# Substitutions in a minibinder modelled against a PVC-group alkaline phosphatase

The surface that the binder covers is largely β-strand, rich in aliphatic and aromatic side chains and bordered by loops. It belongs to an alkaline phosphatase from the PVC group of bacteria, of which the sequence below may represent a single domain. The binder is an 83-residue minibinder.

Target sequence: MVDNKLADNNFYLVCGDRHWQYHAEHPSGVQEFSTGALVDANSRPGRKAGDPLGTDPDGLIKQHYLQDPPSGGFLHVAVVPPTKHRSAIIAFMHRNEHGKLLNLQTNQGK

Starting binder: SLYFNPDDYPSDVDESKKSAKKYPNSMPIKKPDEIFPNGKSKKPGGVLLLLKKGTLQLQLISKKLAEEIIKNPKLVKEKVKFN

Backbone model:
Amino acid sequence: MVDNKLADNNFYLVCGDRHWQYHAEHPSGVQEFSTGALVDANSRPGRKAGDPLGTDPDGLIKQHYLQDPPSGGFLHVAVVPPTKHRSAIIAFMHRNEHGKLLNLQTNQGK
Amino acid sequence: SLYFNPDDYPSDVDESKKSAKKYPNSMPIKKPDEIFPNGKSKKPGGVLLLLKKGTLQLQLISKKLAEEIIKNPKLVKEKVKFN
Repeated sequence: MVDNKLADNNFYLVCGDRHWQYHAEHPSGVQEFSTGALVDANSRPGRKAGDPLGTDPDGLIKQHYLQDPPSGGFLHVAVVPPTKHRSAIIAFMHRNEHGKLLNLQTNQGK
Repeated sequence: SLYFNPDDYPSDVDESKKSAKKYPNSMPIKKPDEIFPNGKSKKPGGVLLLLKKGTLQLQLISKKLAEEIIKNPKLVKEKVKFN
């Protein structure tokens, strides 16, 4: 098996099976973004890392963002192209169903 | 980020089908499991985003593959082909 460092390839997981938005980092370093519910009526509160009733009862996942209160919405992804002096920037914008920005995360790309 | 202004990236348009032509470096992702043609999400999956040399590529993957990648990120090179 070859090197599993994420710095060599910037990839991210996006899921839609949760009813709230989040940005999570797994112990492996893999980052995951939840798009949440599409509309407010389908949104539900998420559980924090370490919650014994949640999916991460041991608190092993870093939650960079947990939508609270929940709402409908989507993930908006943008890339600022690299220049001679700077790597690309990838931006993750969690927005509500009306497009209002709820959370912004930027990472350096390759 | 000092070098990113979200106001430069409009979000008031449904761009799931059109944004790749107008905003090649930007896209909304609303329900990745609804990308499947029949609209059924019996095996809810996800999208793997790859950023390479300033380009954003997407690949629909199964939930099982996503869980495997979470545990072993190097599987992306072995099991995922981007267009």

All structures and binding outcomes here are computed predictions, with no measured affinities behind them. Each candidate is made from the running best, initially the starting binder, and compared with it. Substitutions always refer to the binder and are carried forward only where stated.

## 1. S26L and P73N

Once S26L and P73N are made, the binder is predicted to grip the target far more loosely than the running best does. Beforehand, S26 in the first strand hydrogen-bonds to target H76, while P73 in the third helix rests against target L6, F11, S28 and V30. Leucine cannot supply that bond, and asparagine may suit the largely nonpolar patch poorly, but no reliable pose emerges to test either explanation.

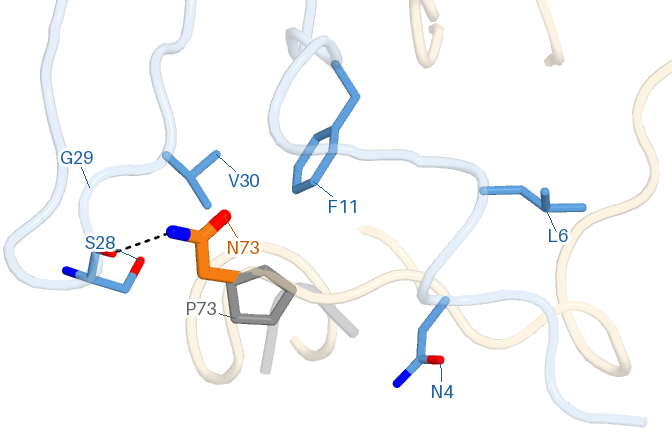
P73N is shown near target L6, F11, S28 and V30, with the old side chain gray, the new one orange and target residues blue. The close-ups each come from a single predicted structure, whose polar contacts are dashed; some don't hold up in repeat predictions, and the text doesn't count them.

## 2. I29E and P32V

When introduced into this binder, I29E and P32V severely impair predicted binding. Strand residue I29 originally touches target T35 and pairs its backbone with target L75, while loop residue P32 covers target V14, C15 and G16. A charge at position 29 could be costly, although the new complex is too uncertain to interpret.

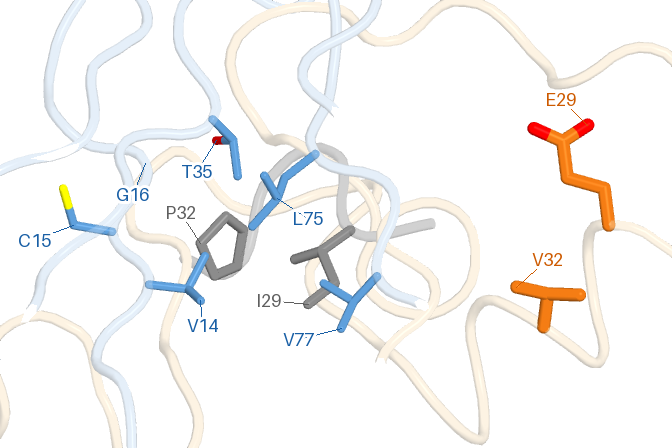
I29E and P32V are overlaid on the earlier pose, near target V14, C15, G16, T35 and L75.

## 3. I35Y and G46A

What I35Y and G46A produce is tighter predicted binding. The contacts do not explain it: loop position 35 has no lasting target contact with either side chain, and position 46 only grazes target V14 before and after. Alanine may steady the second strand by restricting its backbone. Both substitutions enter the running best.

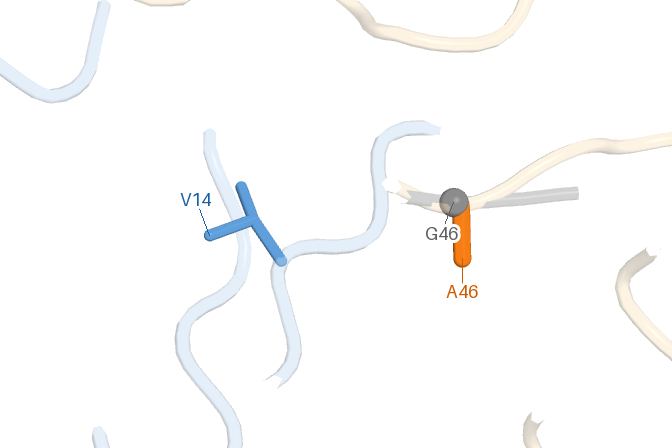
G46A is shown beside target V14.

## 4. S26T, L49M, K53M and K77L

With S26T, L49M, K53M and K77L, the modelled grip loosens. T26 still touches target A78 but loses the hydrogen bond to target H76, a plausible cost. M49 preserves leucine's backbone bond to target Y12 and its packing against V14 and V77. Previously unengaged positions gain partners without rescuing the candidate: M53 bonds to the backbone of target K110, and L77 meets target L6.

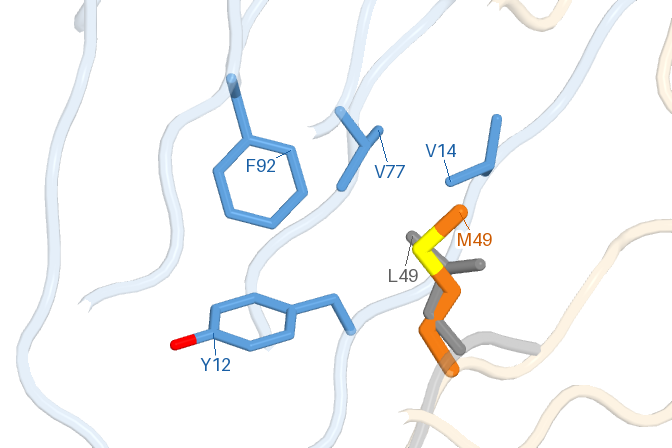
L49M is shown among target Y12, V14, V77 and F92.

## 5. P28Y, P32G, K52E and K77D

Introducing P28Y, P32G, K52E and K77D has little effect on predicted binding. In the first strand, Y28 retains proline's contact with target F74 and adds packing and a hydrogen bond to target H76. G32 gives up proline's contacts around target V14–G16, while the new acidic residues scarcely engage the target. Gains and losses may cancel.

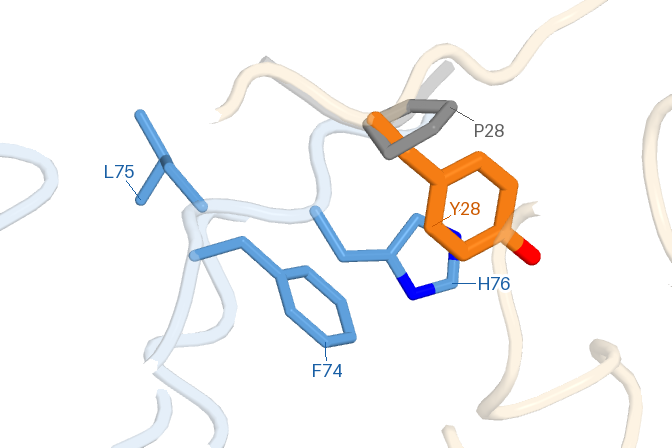
P28Y is shown beside target F74, L75 and H76.

## 6. L51V and K52Y

L51V and K52Y yield essentially unaltered computed binding. In the second strand, V51 keeps leucine's contacts with target V79 and I90 and touches G109, but loses the backbone bond to target N10. Y52 reaches target K5, where lysine had no steady partner, possibly offsetting that loss.

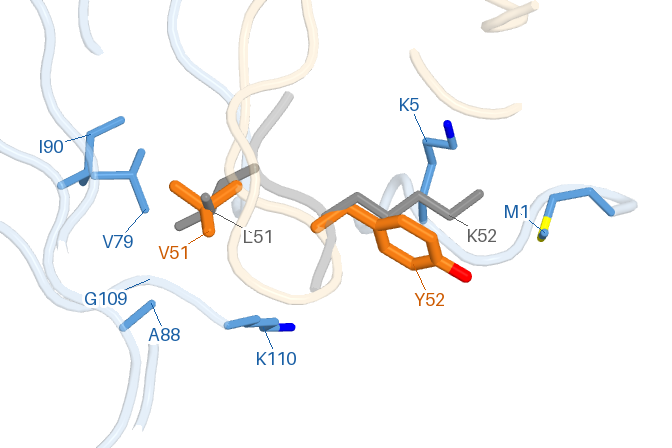
L51V and K52Y are shown near target K5, V79, I90 and G109.

## 7. P6H and Y9S

Once P6H and Y9S are made, the binder is expected to hold the target about as tightly as the running best does. In the N-terminal loop, position 6 releases target L101 and position 9 releases target A78. Binder F4 also loses part of its packing. The contacts leave this tolerance unexplained.

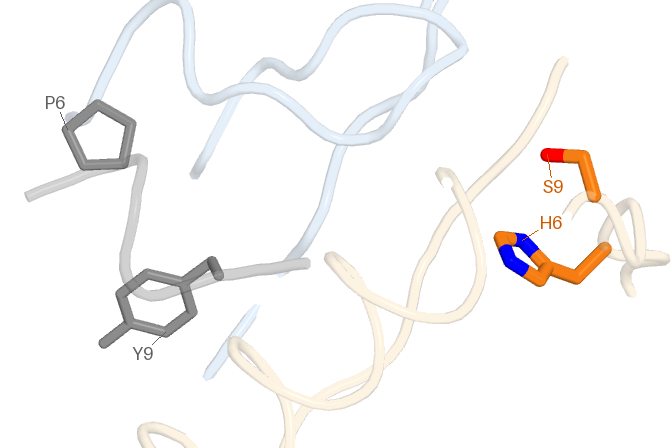
P6H and Y9S are shown with the old binder overlaid on the new pose, with no target residue close enough to draw.

## 8. S16I, G39P, P44G and G45H

Together, S16I, G39P, P44G and G45H improve predicted binding. In the first helix, serine had no steady partner, whereas I16 lies against target F74 and H76. Binder V13 and Y9 also gain contacts with F74 and H76, respectively. Positions 39, 44 and 45 touch the target faintly or not at all, before and after. Nonpolar cover over the target's rings is a plausible benefit, though no substitution is isolated. All four enter the running best.

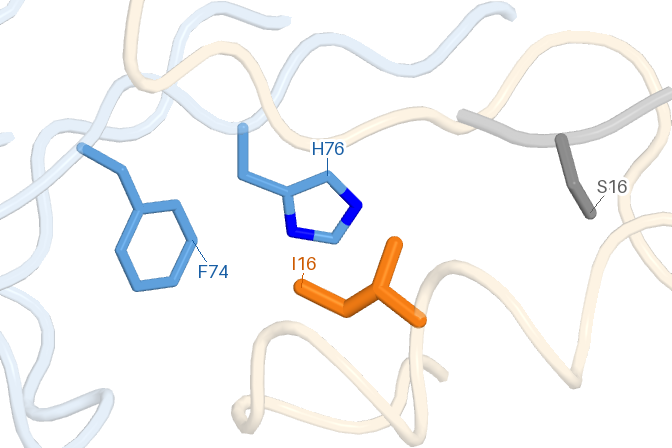
S16I is shown beside target F74 and H76, with the old binder overlaid on the new pose.

## 9. D33S and P37F

What D33S and P37F produce is weaker modelled binding. Neither loop position previously engages the target. The binder now shifts, with S33 bonding to the backbone of target V79 and F37 packing against target V14, L75 and V77. Binder S1 and Y3 lose contacts, suggesting that the new pairing competes with a more favorable arrangement.

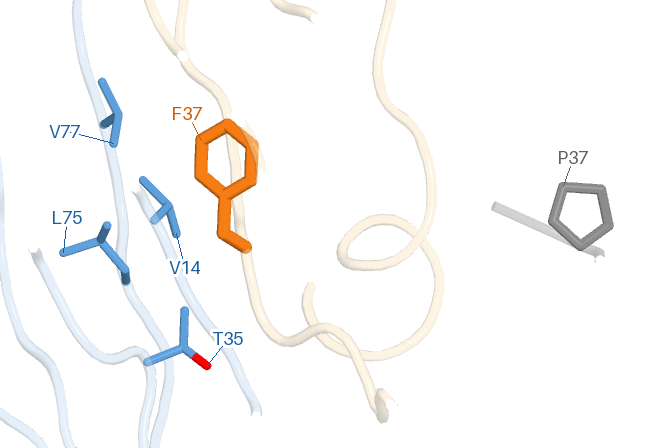
P37F is shown near target V14, L75 and V77, with the old binder overlaid on the new pose.

## 10. I16G, M27L, K30P and P39G

With I16G, M27L, K30P and P39G, the predicted grip becomes far looser. G16 abandons target F74 and H76, and P30 loses lysine's packing on target L38 while retaining the backbone bond to T35. L27 remains paired with target V77, and position 39 remains unengaged. Besides the lost packing, glycine may destabilize the first helix.

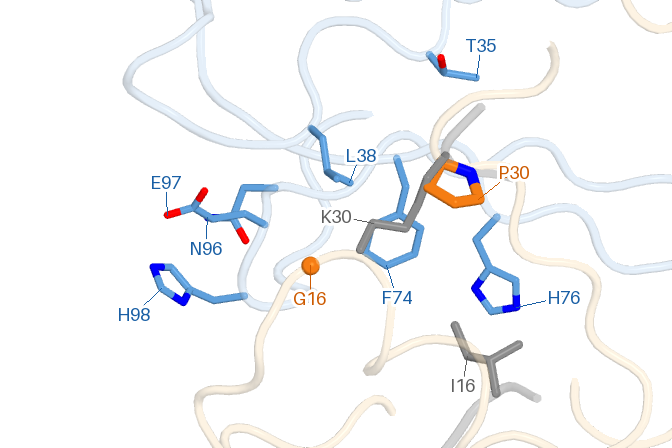
K30P and I16G are shown near target T35, L38, F74 and H76.

## 11. I16V, I29V, A46V and V76I

Introducing I16V, I29V, A46V and V76I impairs computed binding. The shorter V16 reaches target H76 but no longer F74, which binder P28 also releases. V29 and I76 preserve their predecessors' contacts, and V46 now touches target L13. Reduced cover over target F74 may contribute.

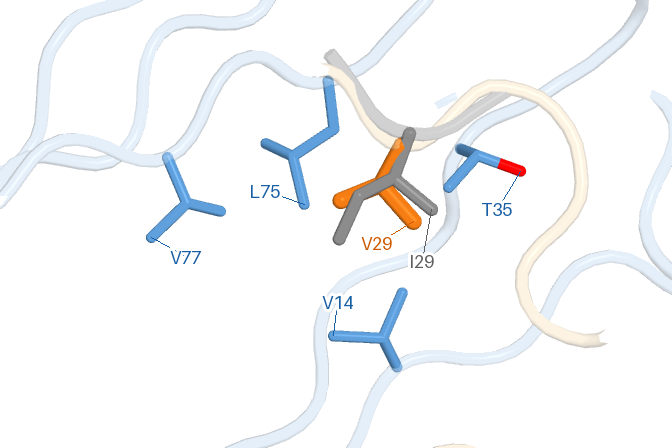
I29V is shown near target V14, T35, L75 and V77.

## 12. S11V and D33S

S11V and D33S yield weaker predicted binding. Loop residue S11 lies against target R95 and G99, whereas valine keeps R95 and exchanges G99 for F74 and H76. Binder Y9 and I16 both lose target H76, so valine may displace useful neighbors. Position 33 stays clear of the target.

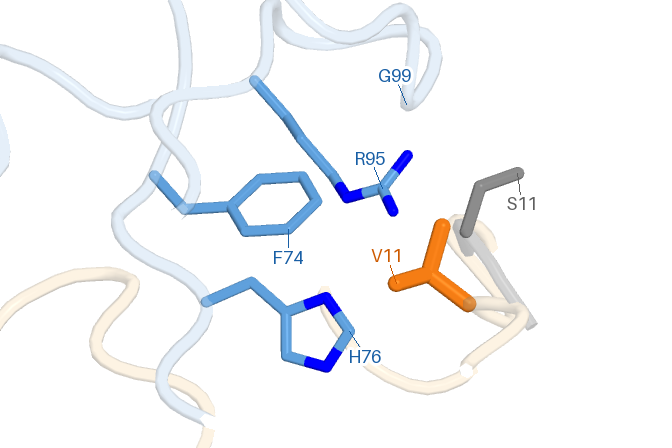
S11V is shown among target F74, H76, R95 and G99.

## 13. Y3N, I16S, I29K and V76F

Once Y3N, I16S, I29K and V76F are made, the binder is expected to grip more loosely than the running best does. The pose shifts, and N3 only brushes target I89, where tyrosine covered both R86 and I89. S16 loses the target's rings, K29 loses target T35 and L75, and F76 retains target F11. Replacing several large side chains with smaller or charged ones probably erodes packing.

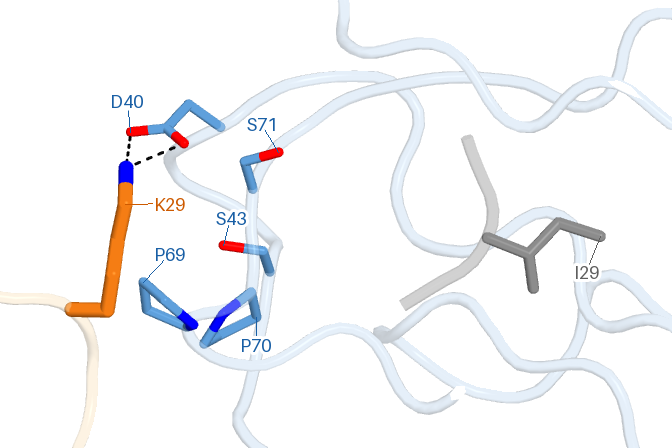
I29K is shown near target D40, S43, P69, P70 and S71, with the old binder overlaid on the new pose.

## 14. I16V and I29M

When introduced together, I16V and I29M greatly impair predicted binding. In a shifted pose, V16 moves from target F74 and H76 to M93, while M29 loses target T35 and L75 and merely grazes F74. Hydrophobicity alone appears insufficient at these positions, and isoleucine's particular shape may matter.

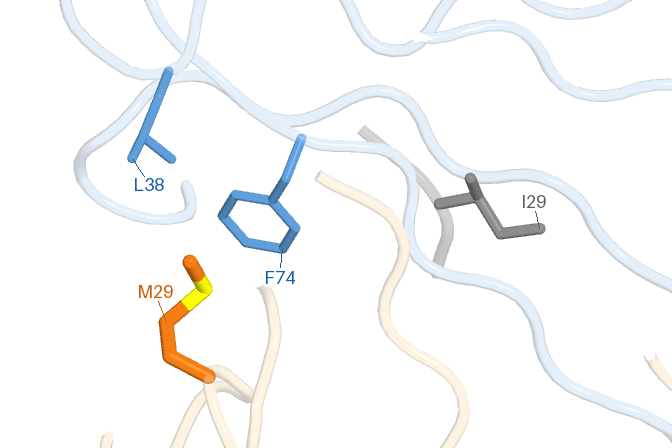
I29M is shown near target L38 and F74, with the old binder overlaid on the new pose.

## 15. P10V, N25R, L49I and I69W

What P10V, N25R, L49I and I69W produce is much weaker modelled binding. The binder docks differently, with position 10 leaving the fringe of target H76 and R95 to pair with V79, formerly the partner of binder N25. R25 is unengaged, I49 loses its backbone bond to target Y12, and W69 loses target F11. Disrupted strand pairing is a likely contributor.

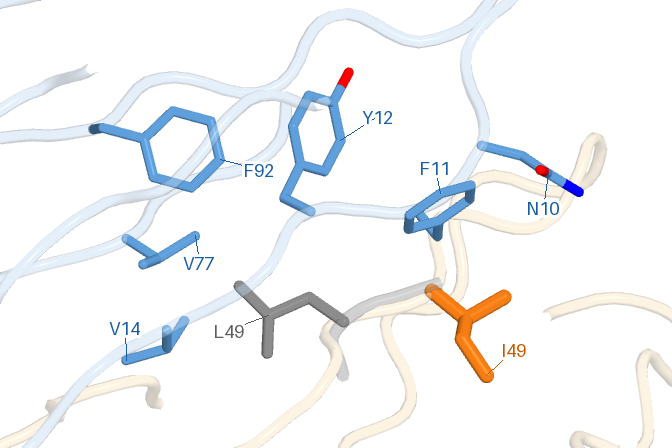
L49I is shown near target N10, F11, Y12, V14 and V77.

## 16. F4L and K31R

With F4L and K31R, the predicted grip loosens sharply. F4 in the N-terminal loop sits among target A78, V80, A91, M93, L104 and T106, and leucine holds none of them. Binder S1 and Y3 lose contacts too. R31 trades target L38 for a hydrogen bond to the backbone of G16. The broad aromatic ring probably anchors the N-terminus, although F4L is not tested alone.

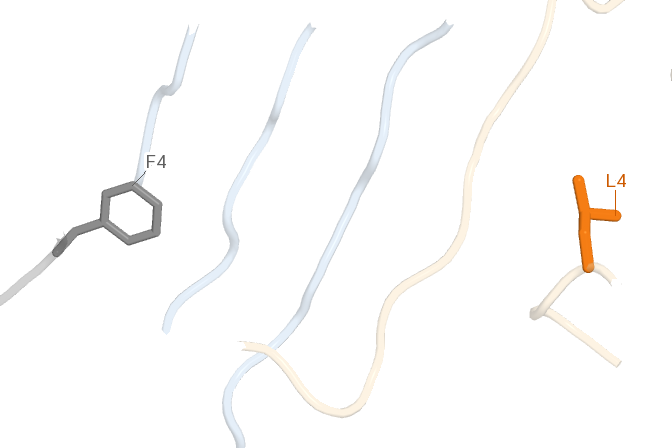
F4L is shown with the old binder overlaid on the new pose, with no target residue close enough to draw.

## 17. P6T and G54A

Introducing P6T and G54A severely impairs computed binding. T6 loses proline's contacts with target L101 and L104, the pose shifts, and binder S1 and Y3 lose their partners. Loop position 54 still only skims target V79, P82 and A88. Since P6H was tolerated in candidate 7, losing proline may not suffice as an explanation; glycine's backbone freedom could also matter.

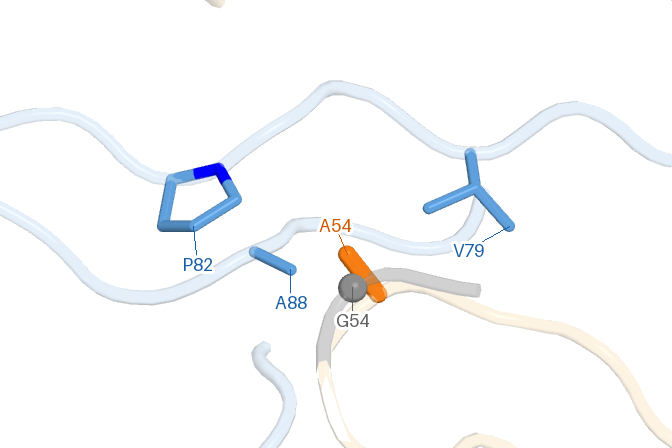
G54A is shown near target V79, P82 and A88.

## 18. P6I, V13L, N25M and I61Y

P6I, V13L, N25M and I61Y yield far weaker predicted binding. Beforehand, P6 meets target L101 and L104, V13 meets target F74, N25 pairs with target V79, and I61 grazes target L13. The candidate has no trustworthy pose, so the cause remains unresolved.

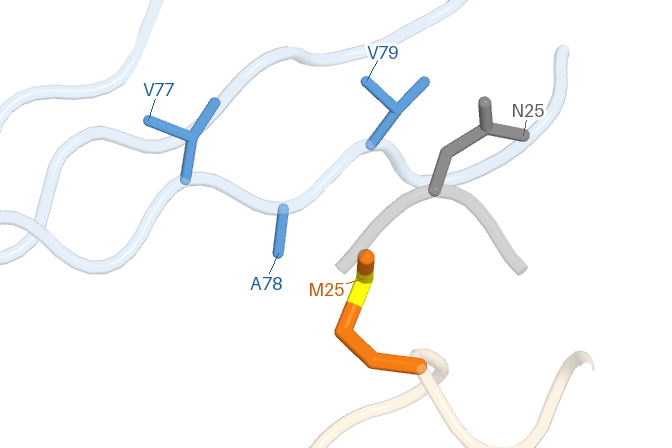
N25M is overlaid on the earlier pose, near target V77, A78 and V79.

## 19. Y9G and S11N

Once Y9G and S11N are made, the binder is expected to grip far more loosely than the running best does. Position 9 releases target H76 and A78, position 11 releases target R95 and G99, and the pose shifts. Y9S was tolerated in candidate 7, so glycine's flexibility, the larger asparagine or the changed background may matter more than the missing ring.

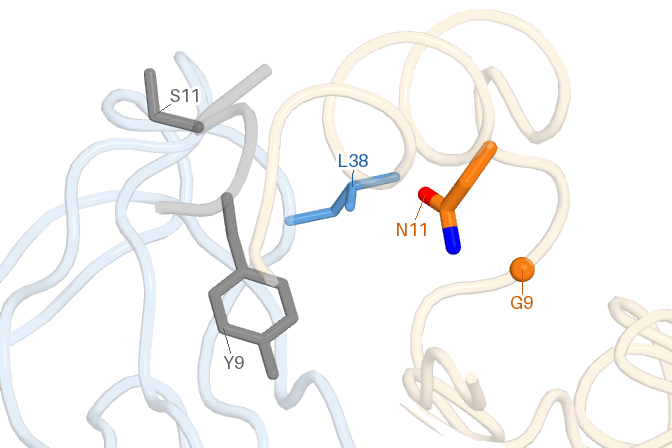
Y9G and S11N are shown with target L38, the old binder being overlaid on the new pose.

## The best design and what the target favors

Candidate 8 is the best overall, combining S16I, I35Y, G39P, P44G, G45H and G46A. It is predicted to bind far better than the starting binder, with a confidently modelled interface.

Final binder: SLYFNPDDYPSDVDEIKKSAKKYPNSMPIKKPDEYFPNPKSKKGHAVLLLLKKGTLQLQLISKKLAEEIIKNPKLVKEKVKFN

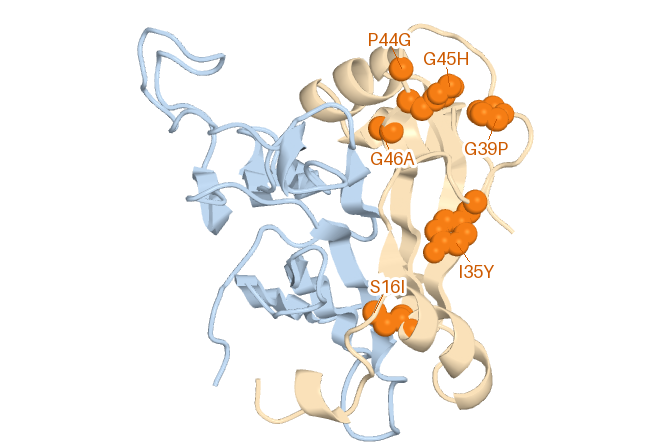
The final complex is shown with the target pale blue, the binder pale orange and side chains that differ from the start as orange spheres.

The predictions favor a binder that pairs with the target's strands. Binder N25, M27 and I29 bond to the backbone of target V79, V77 and L75, while binder V47, L49 and L51 bond to target V14, Y12 and N10. Of these bonds, the one to N10 appears dispensable.

Around this framework, the models favor an aromatic anchor at binder position 4, isoleucine at 16 over target F74 and H76, and isoleucine at 29 beside target T35. Small serines suit position 11 and position 26, where the hydroxyl can bond to target H76. Nonpolar binder residues L48, I69, P73 and V76 cover target F11, and binder K63 provides a salt bridge to target D17. Positions 28, 32, 51 and 52 allow some variation.

The predictions argue against shrinking positions 4 or 16, placing a charge at 29, enlarging 11, 25 or 26, and adding contacts that pull the binder into another pairing. Because every candidate combines substitutions, each of these preferences remains an inference.